# Reading an antibody interface with GroES

The starting design is an antibody Fv modelled against the bacterial co-chaperonin GroES.

Target sequence: MSLRPLHDRVLVKRSDNETRTQSGIVIPDSAAEKPDQGEVIAVGPGRRNEAGERIAPDLRAGDRVLFGKYAGQAVKVNGDELLVLREEDILAVVER

Starting design: VH: QVQLQESGPGLVKPSQTLSLTCSFSGFSLSNLSYRIGWIRQPSGKGLEWLAYIARVVPPNYNPSLKSRLTISKDTSKNQVSLKITSVTAADTAVYFCARARHYLFDYWGQGTLVTVSS VL: DIQMTQSTSSLSASVGDRVTITCRASQRIRGYLAWYQQKPGKAVKLLIYYASSLQSGVPSRFSGSGSGTDYTLTISSLQQEDFATYFCQQGLSPHSTFGQGTKLEIK

The two are predicted to dock like this:
Amino acid sequence: MSLRPLHDRVLVKRSDNETRTQSGIVIPDSAAEKPDQGEVIAVGPGRRNEAGERIAPDLRAGDRVLFGKYAGQAVKVNGDELLVLREEDILAVVER
Amino acid sequence: QVQLQESGPGLVKPSQTLSLTCSFSGFSLSNLSYRIGWIRQPSGKGLEWLAYIARVVPPNYNPSLKSRLTISKDTSKNQVSLKITSVTAADTAVYFCARARHYLFDYWGQGTLVTVSS
Amino acid sequence: DIQMTQSTSSLSASVGDRVTITCRASQRIRGYLAWYQQKPGKAVKLLIYYASSLQSGVPSRFSGSGSGTDYTLTISSLQQEDFATYFCQQGLSPHSTFGQGTKLEIK
Repeated sequence: MSLRPLHDRVLVKRSDNETRTQSGIVIPDSAAEKPDQGEVIAVGPGRRNEAGERIAPDLRAGDRVLFGKYAGQAVKVNGDELLVLREEDILAVVER
Repeated sequence: QVQLQESGPGLVKPSQTLSLTCSFSGFSLSNLSYRIGWIRQPSGKGLEWLAYIARVVPPNYNPSLKSRLTISKDTSKNQVSLKITSVTAADTAVYFCARARHYLFDYWGQGTLVTVSS
Repeated sequence: DIQMTQSTSSLSASVGDRVTITCRASQRIRGYLAWYQQKPGKAVKLLIYYASSLQSGVPSRFSGSGSGTDYTLTISSLQQEDFATYFCQQGLSPHSTFGQGTKLEIK
């Protein structure tokens, strides 16, 4: 099974937070407020504007992104759990 | 060590199907960030991307070659195959396979020459 | 498609020279740009990715810079083994495109 994101949708693989095991990962009472991170796997072609032109999302495969903890929809593809987000659900690109 | 090696027929007659195989080691397409791409270079000319294949998204094809291309994979063998149908002299080139991370090619094979001639 | 243009097709230089090779994209590519080195009979070698990041194992005399549509590869002190053809490539979209190449020749 393969997924091709439509419009401004973005496929993201959620990052494993265990790679950051320092004290900043676990804050018991405020953990729900911390945004999630992930890597962009694929980006849709963009929504059309009022003139009918496609406006490509300002995202690229390989971008590391921050997004709200409850944003998007989870989907499994060949045993991998991916997240389908809209561009507007993505808060920021983490600069390298 | 990341390695890729192309295998092809060397000589193909016009109108036939060109079949290429990329065998790779030192990584797996199970990594969602990786793609295998095919790139070709006619003698004395520039590089032309042909196709990408990945684990969870459909293949991408160069639109200028549209329906003539088919890319497939065998993940258990770490192999990727490319077929080009209805070849002409314009398809004579060195064919490379390469690993892509974020659509940038970090490791390339040595290339294999394919000549289309009667 | 995003067209990549290397306006100089060949460039003559001497060992020890500082060399700059330019590449222009037909639209902004957000630094999703690589530089490659190609020598006859050898596999193509990645030098620079993300416009300015040096690939592991590449000598530090190679550097990349640029943003938006204009990008450069710099060799700070040219060595004998650096005479080759250099290509830029955009990775912004799945439809990857390459510059035409700049052949660096001994003067």

HC and LC mark the binder's heavy and light chains, each numbered sequentially, and residues without either label belong to the target. The structures and changes in binding described here are all predicted, not measured.

HC V56 pairs its backbone with target L3 and rests on V77 and L82, while nearby HC R55 forms a salt bridge with D80. HC S33 hydrogen-bonds to E39, HC R35 bonds to the backbone of I41, and HC H102 and HC Y103 cover A61. The light chain meets a charged patch made of target D58, R60 and D63, and also touches R96.

Each trial is compared with the parent sequence, meaning the best design up to that point.

## 1. LC R30->N/Y50->F

Were the binder to take on LC R30->N/Y50->F, the predicted result would be weaker binding. Asparagine cannot replace the salt bridges from LC R30 to D58 and D63, and phenylalanine removes the hydroxyl from the ring lying against R96. The lost charge is a plausible cause, but the variant cannot be placed reliably on the target and neither substitution is tested alone. Both are dropped.

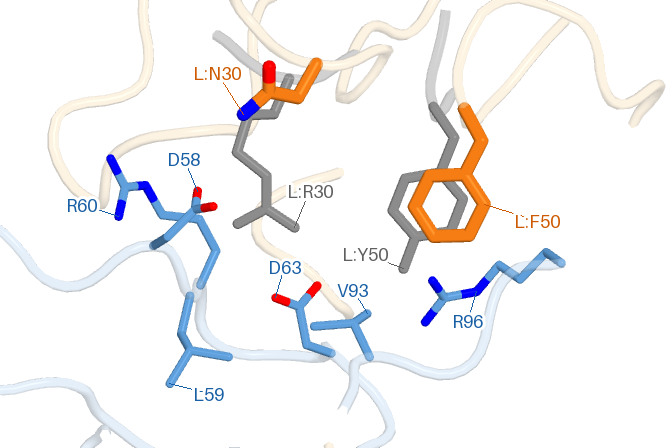
LC R30->N/Y50->F near D58, D63 and R96, with old side chains gray, new ones orange and target residues blue. Here and below, any dashes link polar atoms that lie close in one sampled model; the text counts only contacts that most of the models share.

## 2. HC P58->V

In the HC P58->V variant, predicted recognition of the target is better. Valine keeps proline's contacts with S2 and R4 and adds both packing and a backbone hydrogen bond with L3, while HC V57 settles against A42. Proline has no amide hydrogen to donate, so replacing it probably lets CDR-H2 pair more fully with the target backbone. The substitution is carried forward.

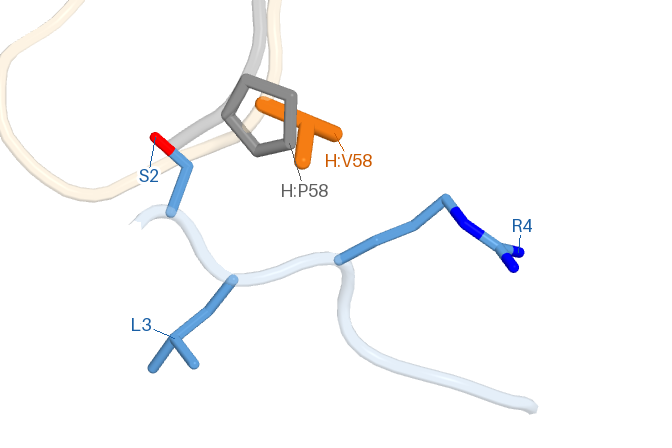
HC P58->V beside target S2, L3 and R4.

## 3. HC S33->H/Y103->A

HC S33->H/Y103->A reduces modelled target engagement. Histidine preserves serine's hydrogen bond to E39 and adds packing there, but alanine gives up tyrosine's contact with A61. HC H102 also stops packing against E39 and A61. Removing the ring may loosen CDR-H3, or the new histidine may crowd it. The parent sequence stays.

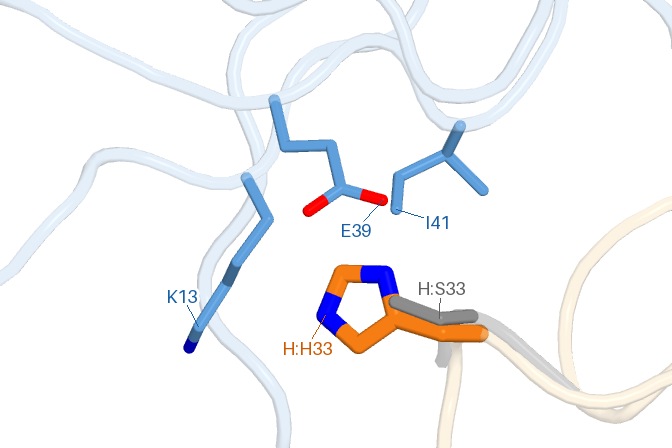
HC S33->H beside target K13, E39 and I41.

## 4. HC V56->F/H102->W

HC V56->F/H102->W is predicted to destabilize the complex. Phenylalanine extends valine's contacts to N78 and D80. Tryptophan reaches I41 and gains a backbone bond to R60, but lacks histidine's hydrogen bonds to E39 and G62. Meanwhile HC L32 leaves D80, and the bonds from HC S33 to E39 and HC R55 to N78 disappear. The added bulk seems to displace useful neighbors, and neither change is kept.

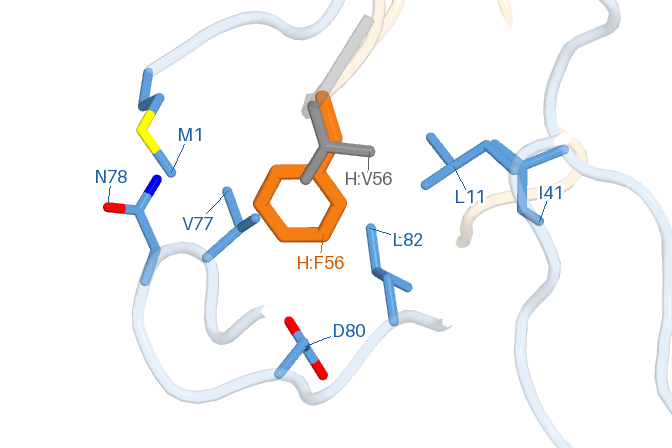
HC V56->F among target V77, N78, D80 and L82.

## 5. HC V57->I/LC L92->D

With HC V57->I/LC L92->D, binding is expected to stay about the same. Isoleucine adds I41 to the existing A42 contact. Aspartate adds a salt bridge and a backbone hydrogen bond to R60, where leucine only packs. However, R60 now lies close to the positive LC R30, which may offset these gains. The parent sequence is unchanged.

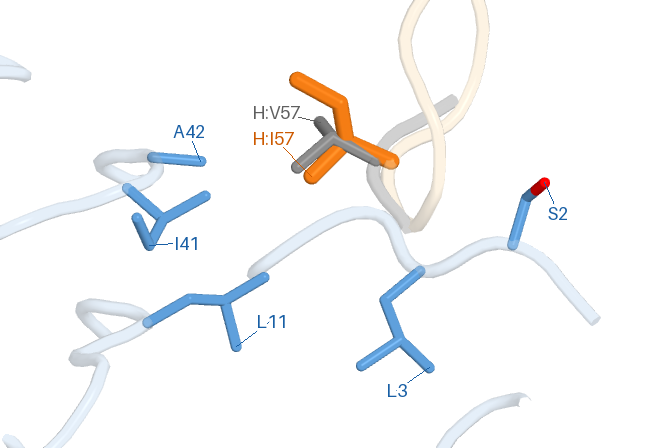
HC V57->I near target I41 and A42.

## 6. HC V56->S/V58->L

The HC V56->S/V58->L variant shows poorer predicted recognition. Both positions keep their backbone bonds to L3. Serine gains a hydrogen bond to N78 but loses L82, and leucine no longer packs against L3. HC H102 also trades its A61 contact for a backbone bond to R60. The new polar contacts apparently do not repay the lost nonpolar packing, and the pair is set aside.

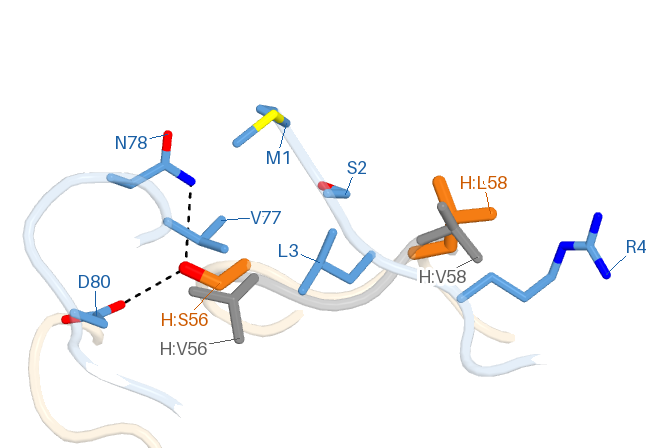
HC V56->S/V58->L with target L3, R4, V77 and N78.

## 7. HC R35->F/R55->H

Computed engagement falls with HC R35->F/R55->H. Phenylalanine only grazes I41, whose backbone accepts a hydrogen bond from HC R35 in the parent sequence. Histidine stays in touch with N78 but loses the salt bridge to D80. Arginine's reach and polar tip may matter at either site, though this trial cannot separate them. Both arginines are retained.

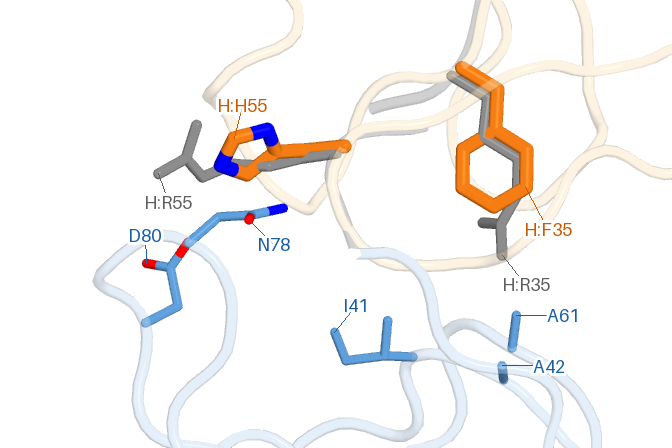
HC R35->F/R55->H with target I41, N78 and D80.

## 8. HC H102->F

HC H102->F stabilizes the modelled complex. Histidine hydrogen-bonds to E39 and the G62 backbone while lying against E39, A61 and G62. Phenylalanine keeps the packing without those bonds. A buried polar group must pay for shedding water, so a nonpolar ring of similar size may suit this surface better. The substitution joins the parent sequence.

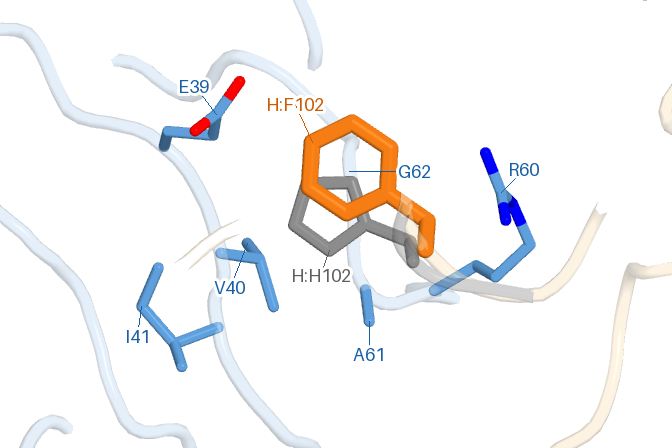
HC H102->F against target E39, A61 and G62.

## 9. HC V56->Y

Adopting HC V56->Y would be expected to weaken binding. Tyrosine retains valine's contacts and adds hydrogen bonds to D80 and the V77 backbone. Yet HC R55 loses both its D80 salt bridge and its N78 bond, and HC L32 leaves D80. As suspected in trial 4, a large ring here appears to compete with its neighbors. Valine stays.

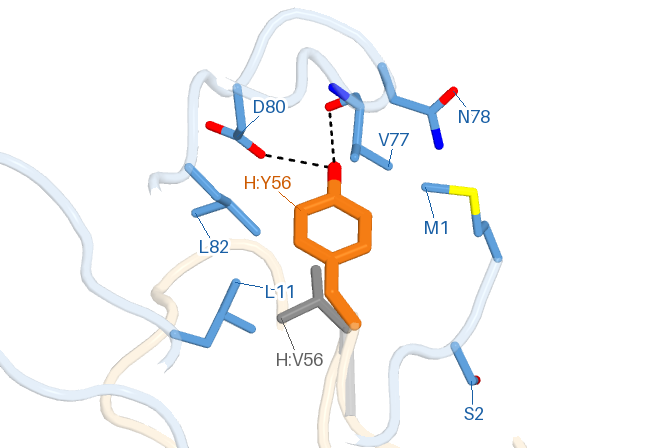
HC V56->Y among target V77, N78, D80 and L82.

## 10. LC R30->Y

In the LC R30->Y variant, predicted recognition is far poorer. Arginine forms a salt bridge with D63 in the parent sequence, which neutral tyrosine cannot do. No dependable bound arrangement emerges, so the new contacts are unknown. Together with trial 1, this suggests that the acidic patch needs a positive partner here. The substitution is discarded.

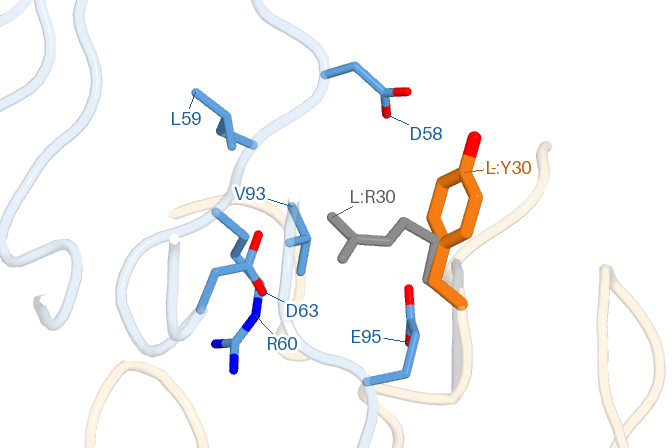
LC R30->Y, laid onto the parent sequence's pose, near target D58, R60 and D63.

## 11. HC V58->K

The predicted effect of HC V58->K is reduced engagement. The backbone bond to L3 survives, but packing against S2 and L3 is lost, and lysine brings its positive charge close to R4. Repulsion between the two side chains is a likely explanation. The parent sequence keeps valine.

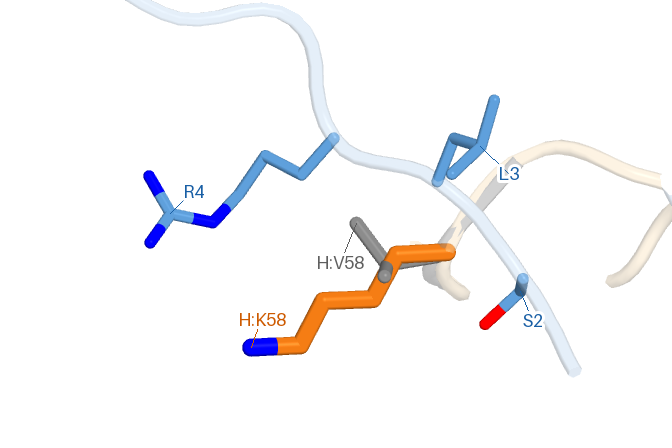
HC V58->K beside target S2, L3 and R4.

## 12. LC G91->N/L92->Y

LC G91->N/L92->Y is computed to stabilize the complex. Glycine bonds to R60 only through its backbone, whereas asparagine also does so through its side chain. Tyrosine preserves leucine's packing against R60 and reaches D58 with a hydrogen bond. Neutral polar groups seem well matched to this loop of mixed charge. Both substitutions are carried forward, their separate contributions unknown.

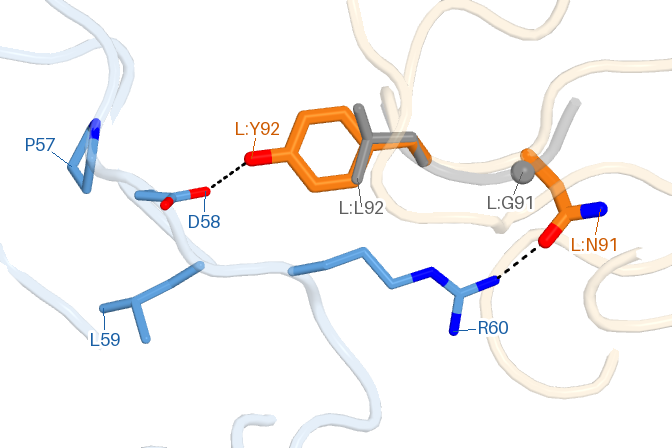
LC G91->N/L92->Y beside target D58 and R60.

## 13. HC V58->S

Were the binder to take on HC V58->S, predicted binding would be essentially unchanged. Serine gives up valine's packing against S2, L3 and R4, but keeps the backbone pairing and adds its own hydrogen bond to the L3 backbone. That bond may compensate, or the main chain may matter more than packing here. Valine remains in the parent sequence.

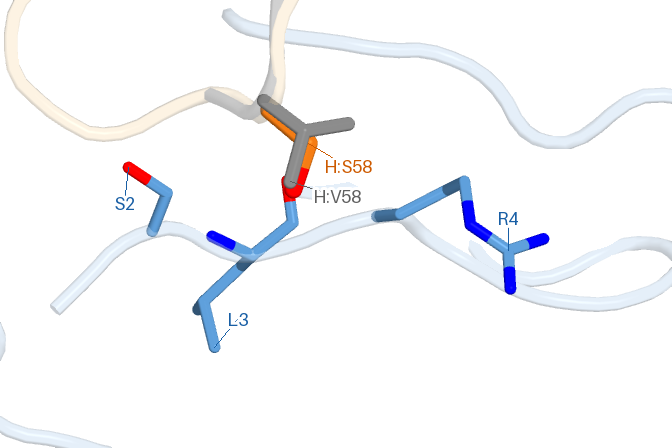
HC V58->S alongside target S2, L3 and R4.

## 14. LC N91->T/Y92->L

Modelled recognition is poorer in the LC N91->T/Y92->L variant. Threonine holds R60 only through the backbone, and leucine lies against R60 without bonding to D58. The side-chain hydrogen bonds gained in trial 12 are thus removed, which supports their value without showing which matters more. Neither substitution is kept.

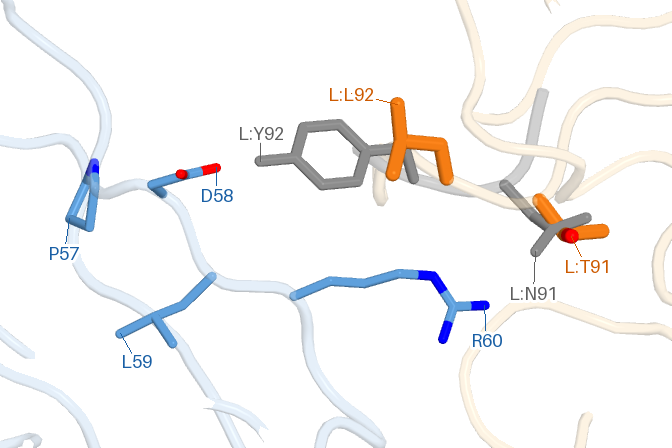
LC N91->T/Y92->L near target D58 and R60.

## 15. HC R101->K/LC G31->N

HC R101->K/LC G31->N improves predicted engagement. HC R101 only brushes R60, and the lysine has no lasting contact with the target. Nor does LC position 31, as either glycine or asparagine. The contacts do not explain this result. Both substitutions enter the parent sequence.

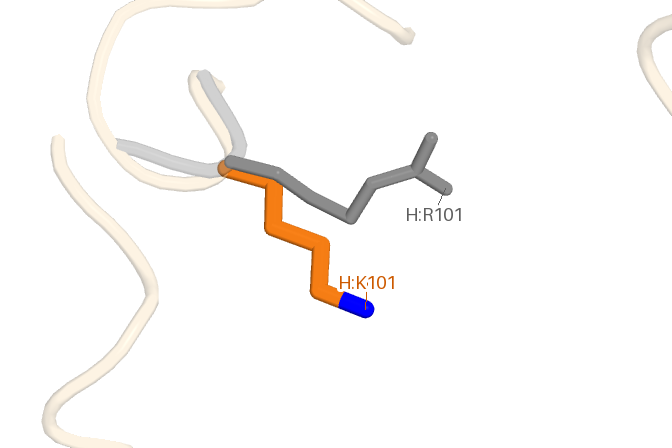
HC R101->K, with no target residue near enough to be drawn.

## 16. HC L104->F/LC Y32->F

HC L104->F/LC Y32->F is predicted to destabilize the complex greatly. LC F32 still rests on R60 but lacks the hydroxyl that bonds to D63, and HC F104 loses leucine's marginal contact with R60. HC Y103 also leaves R60, and LC N91 loses its backbone bond to it. The missing hydroxyl, the added bulk or both may disturb the network around this arginine. The pair is dropped.

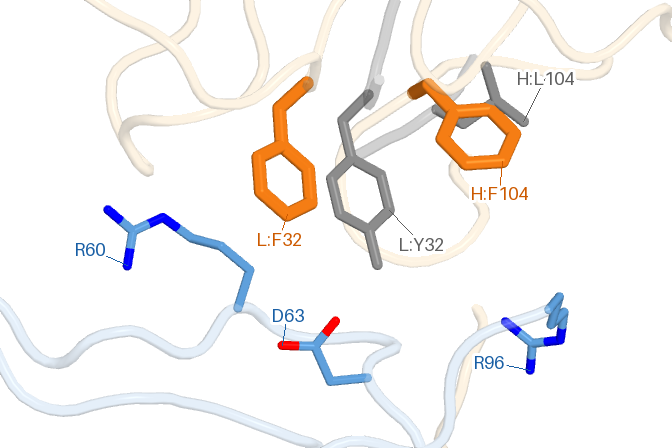
HC L104->F/LC Y32->F with target R60, D63 and R96.

## 17. HC R35->L

Taking on HC R35->L would bring a large predicted loss of binding. Leucine is shorter than arginine and its side chain cannot bond to the I41 backbone. HC L32 also leaves I41, and contacts around R60 rearrange, some forming and others breaking. In keeping with trial 7, HC R35 appears to be an anchor that positions other parts of the interface. It is retained.

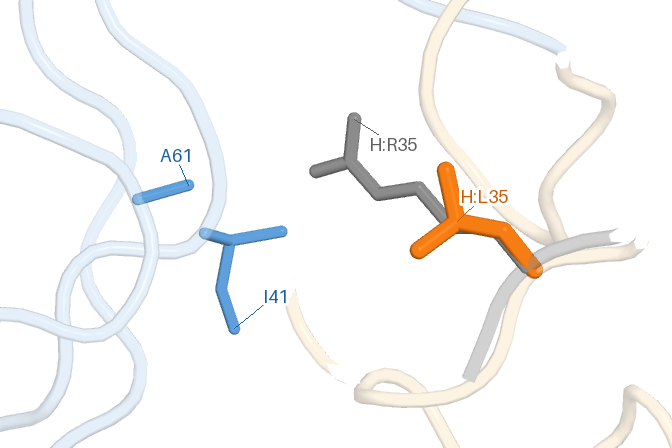
HC R35->L near target I41 and A61.

## 18. HC V56->P/V58->S

In the HC V56->P/V58->S variant, computed recognition is poorer. The backbone bonds to L3 persist, but proline loses valine's packing against V77 and L82, and serine loses that against S2, L3 and R4. Since serine alone is tolerated in trial 13, proline is the likelier cause, although the parent sequence has changed since then. Neither substitution is kept.

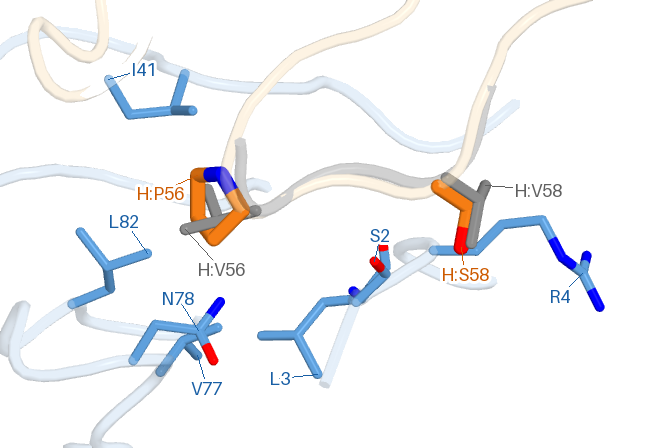
HC V56->P/V58->S with target L3, R4, V77 and L82.

## The final design

The best design overall comes from trial 15: VH: QVQLQESGPGLVKPSQTLSLTCSFSGFSLSNLSYRIGWIRQPSGKGLEWLAYIARVVVPNYNPSLKSRLTISKDTSKNQVSLKITSVTAADTAVYFCARAKFYLFDYWGQGTLVTVSS VL: DIQMTQSTSSLSASVGDRVTITCRASQRIRNYLAWYQQKPGKAVKLLIYYASSLQSGVPSRFSGSGSGTDYTLTISSLQQEDFATYFCQQNYSPHSTFGQGTKLEIK

It carries HC P58->V/R101->K/H102->F and LC G31->N/G91->N/L92->Y. Its predicted binding is far better than that of the starting design, and its interface is modelled with confidence.

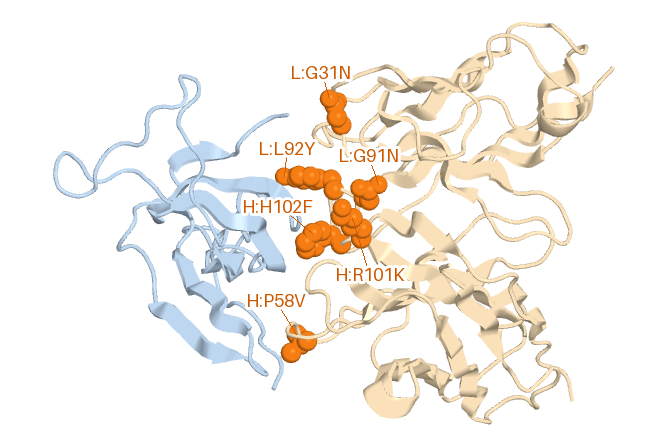
The final complex, with the target pale blue, the binder pale orange and side chains that differ from the start as orange spheres.

## What GroES wants from a binder

On the heavy chain, the predictions favor backbone pairing with target L3 through HC positions 56 and 58. HC 56 does best with a compact nonpolar valine against V77 and L82, while HC 58 accepts valine or serine. Arginine is favored at HC 35 to reach the I41 backbone and, less certainly, at HC 55 to pair with D80. A phenylalanine at HC 102 suits the surface around A61 and G62.

On the light chain, they favor a polar network around target D58, R60 and D63. This means arginine at LC 30 and, judging from paired substitutions, hydrogen-bonding tyrosines at LC 32 and LC 92 with asparagine at LC 91.

The predictions argue against aromatic bulk at HC 56, proline or a positive charge at HC 58, and replacing HC R35 or LC R30. They also discourage adding a contact at the expense of those its neighbors already make.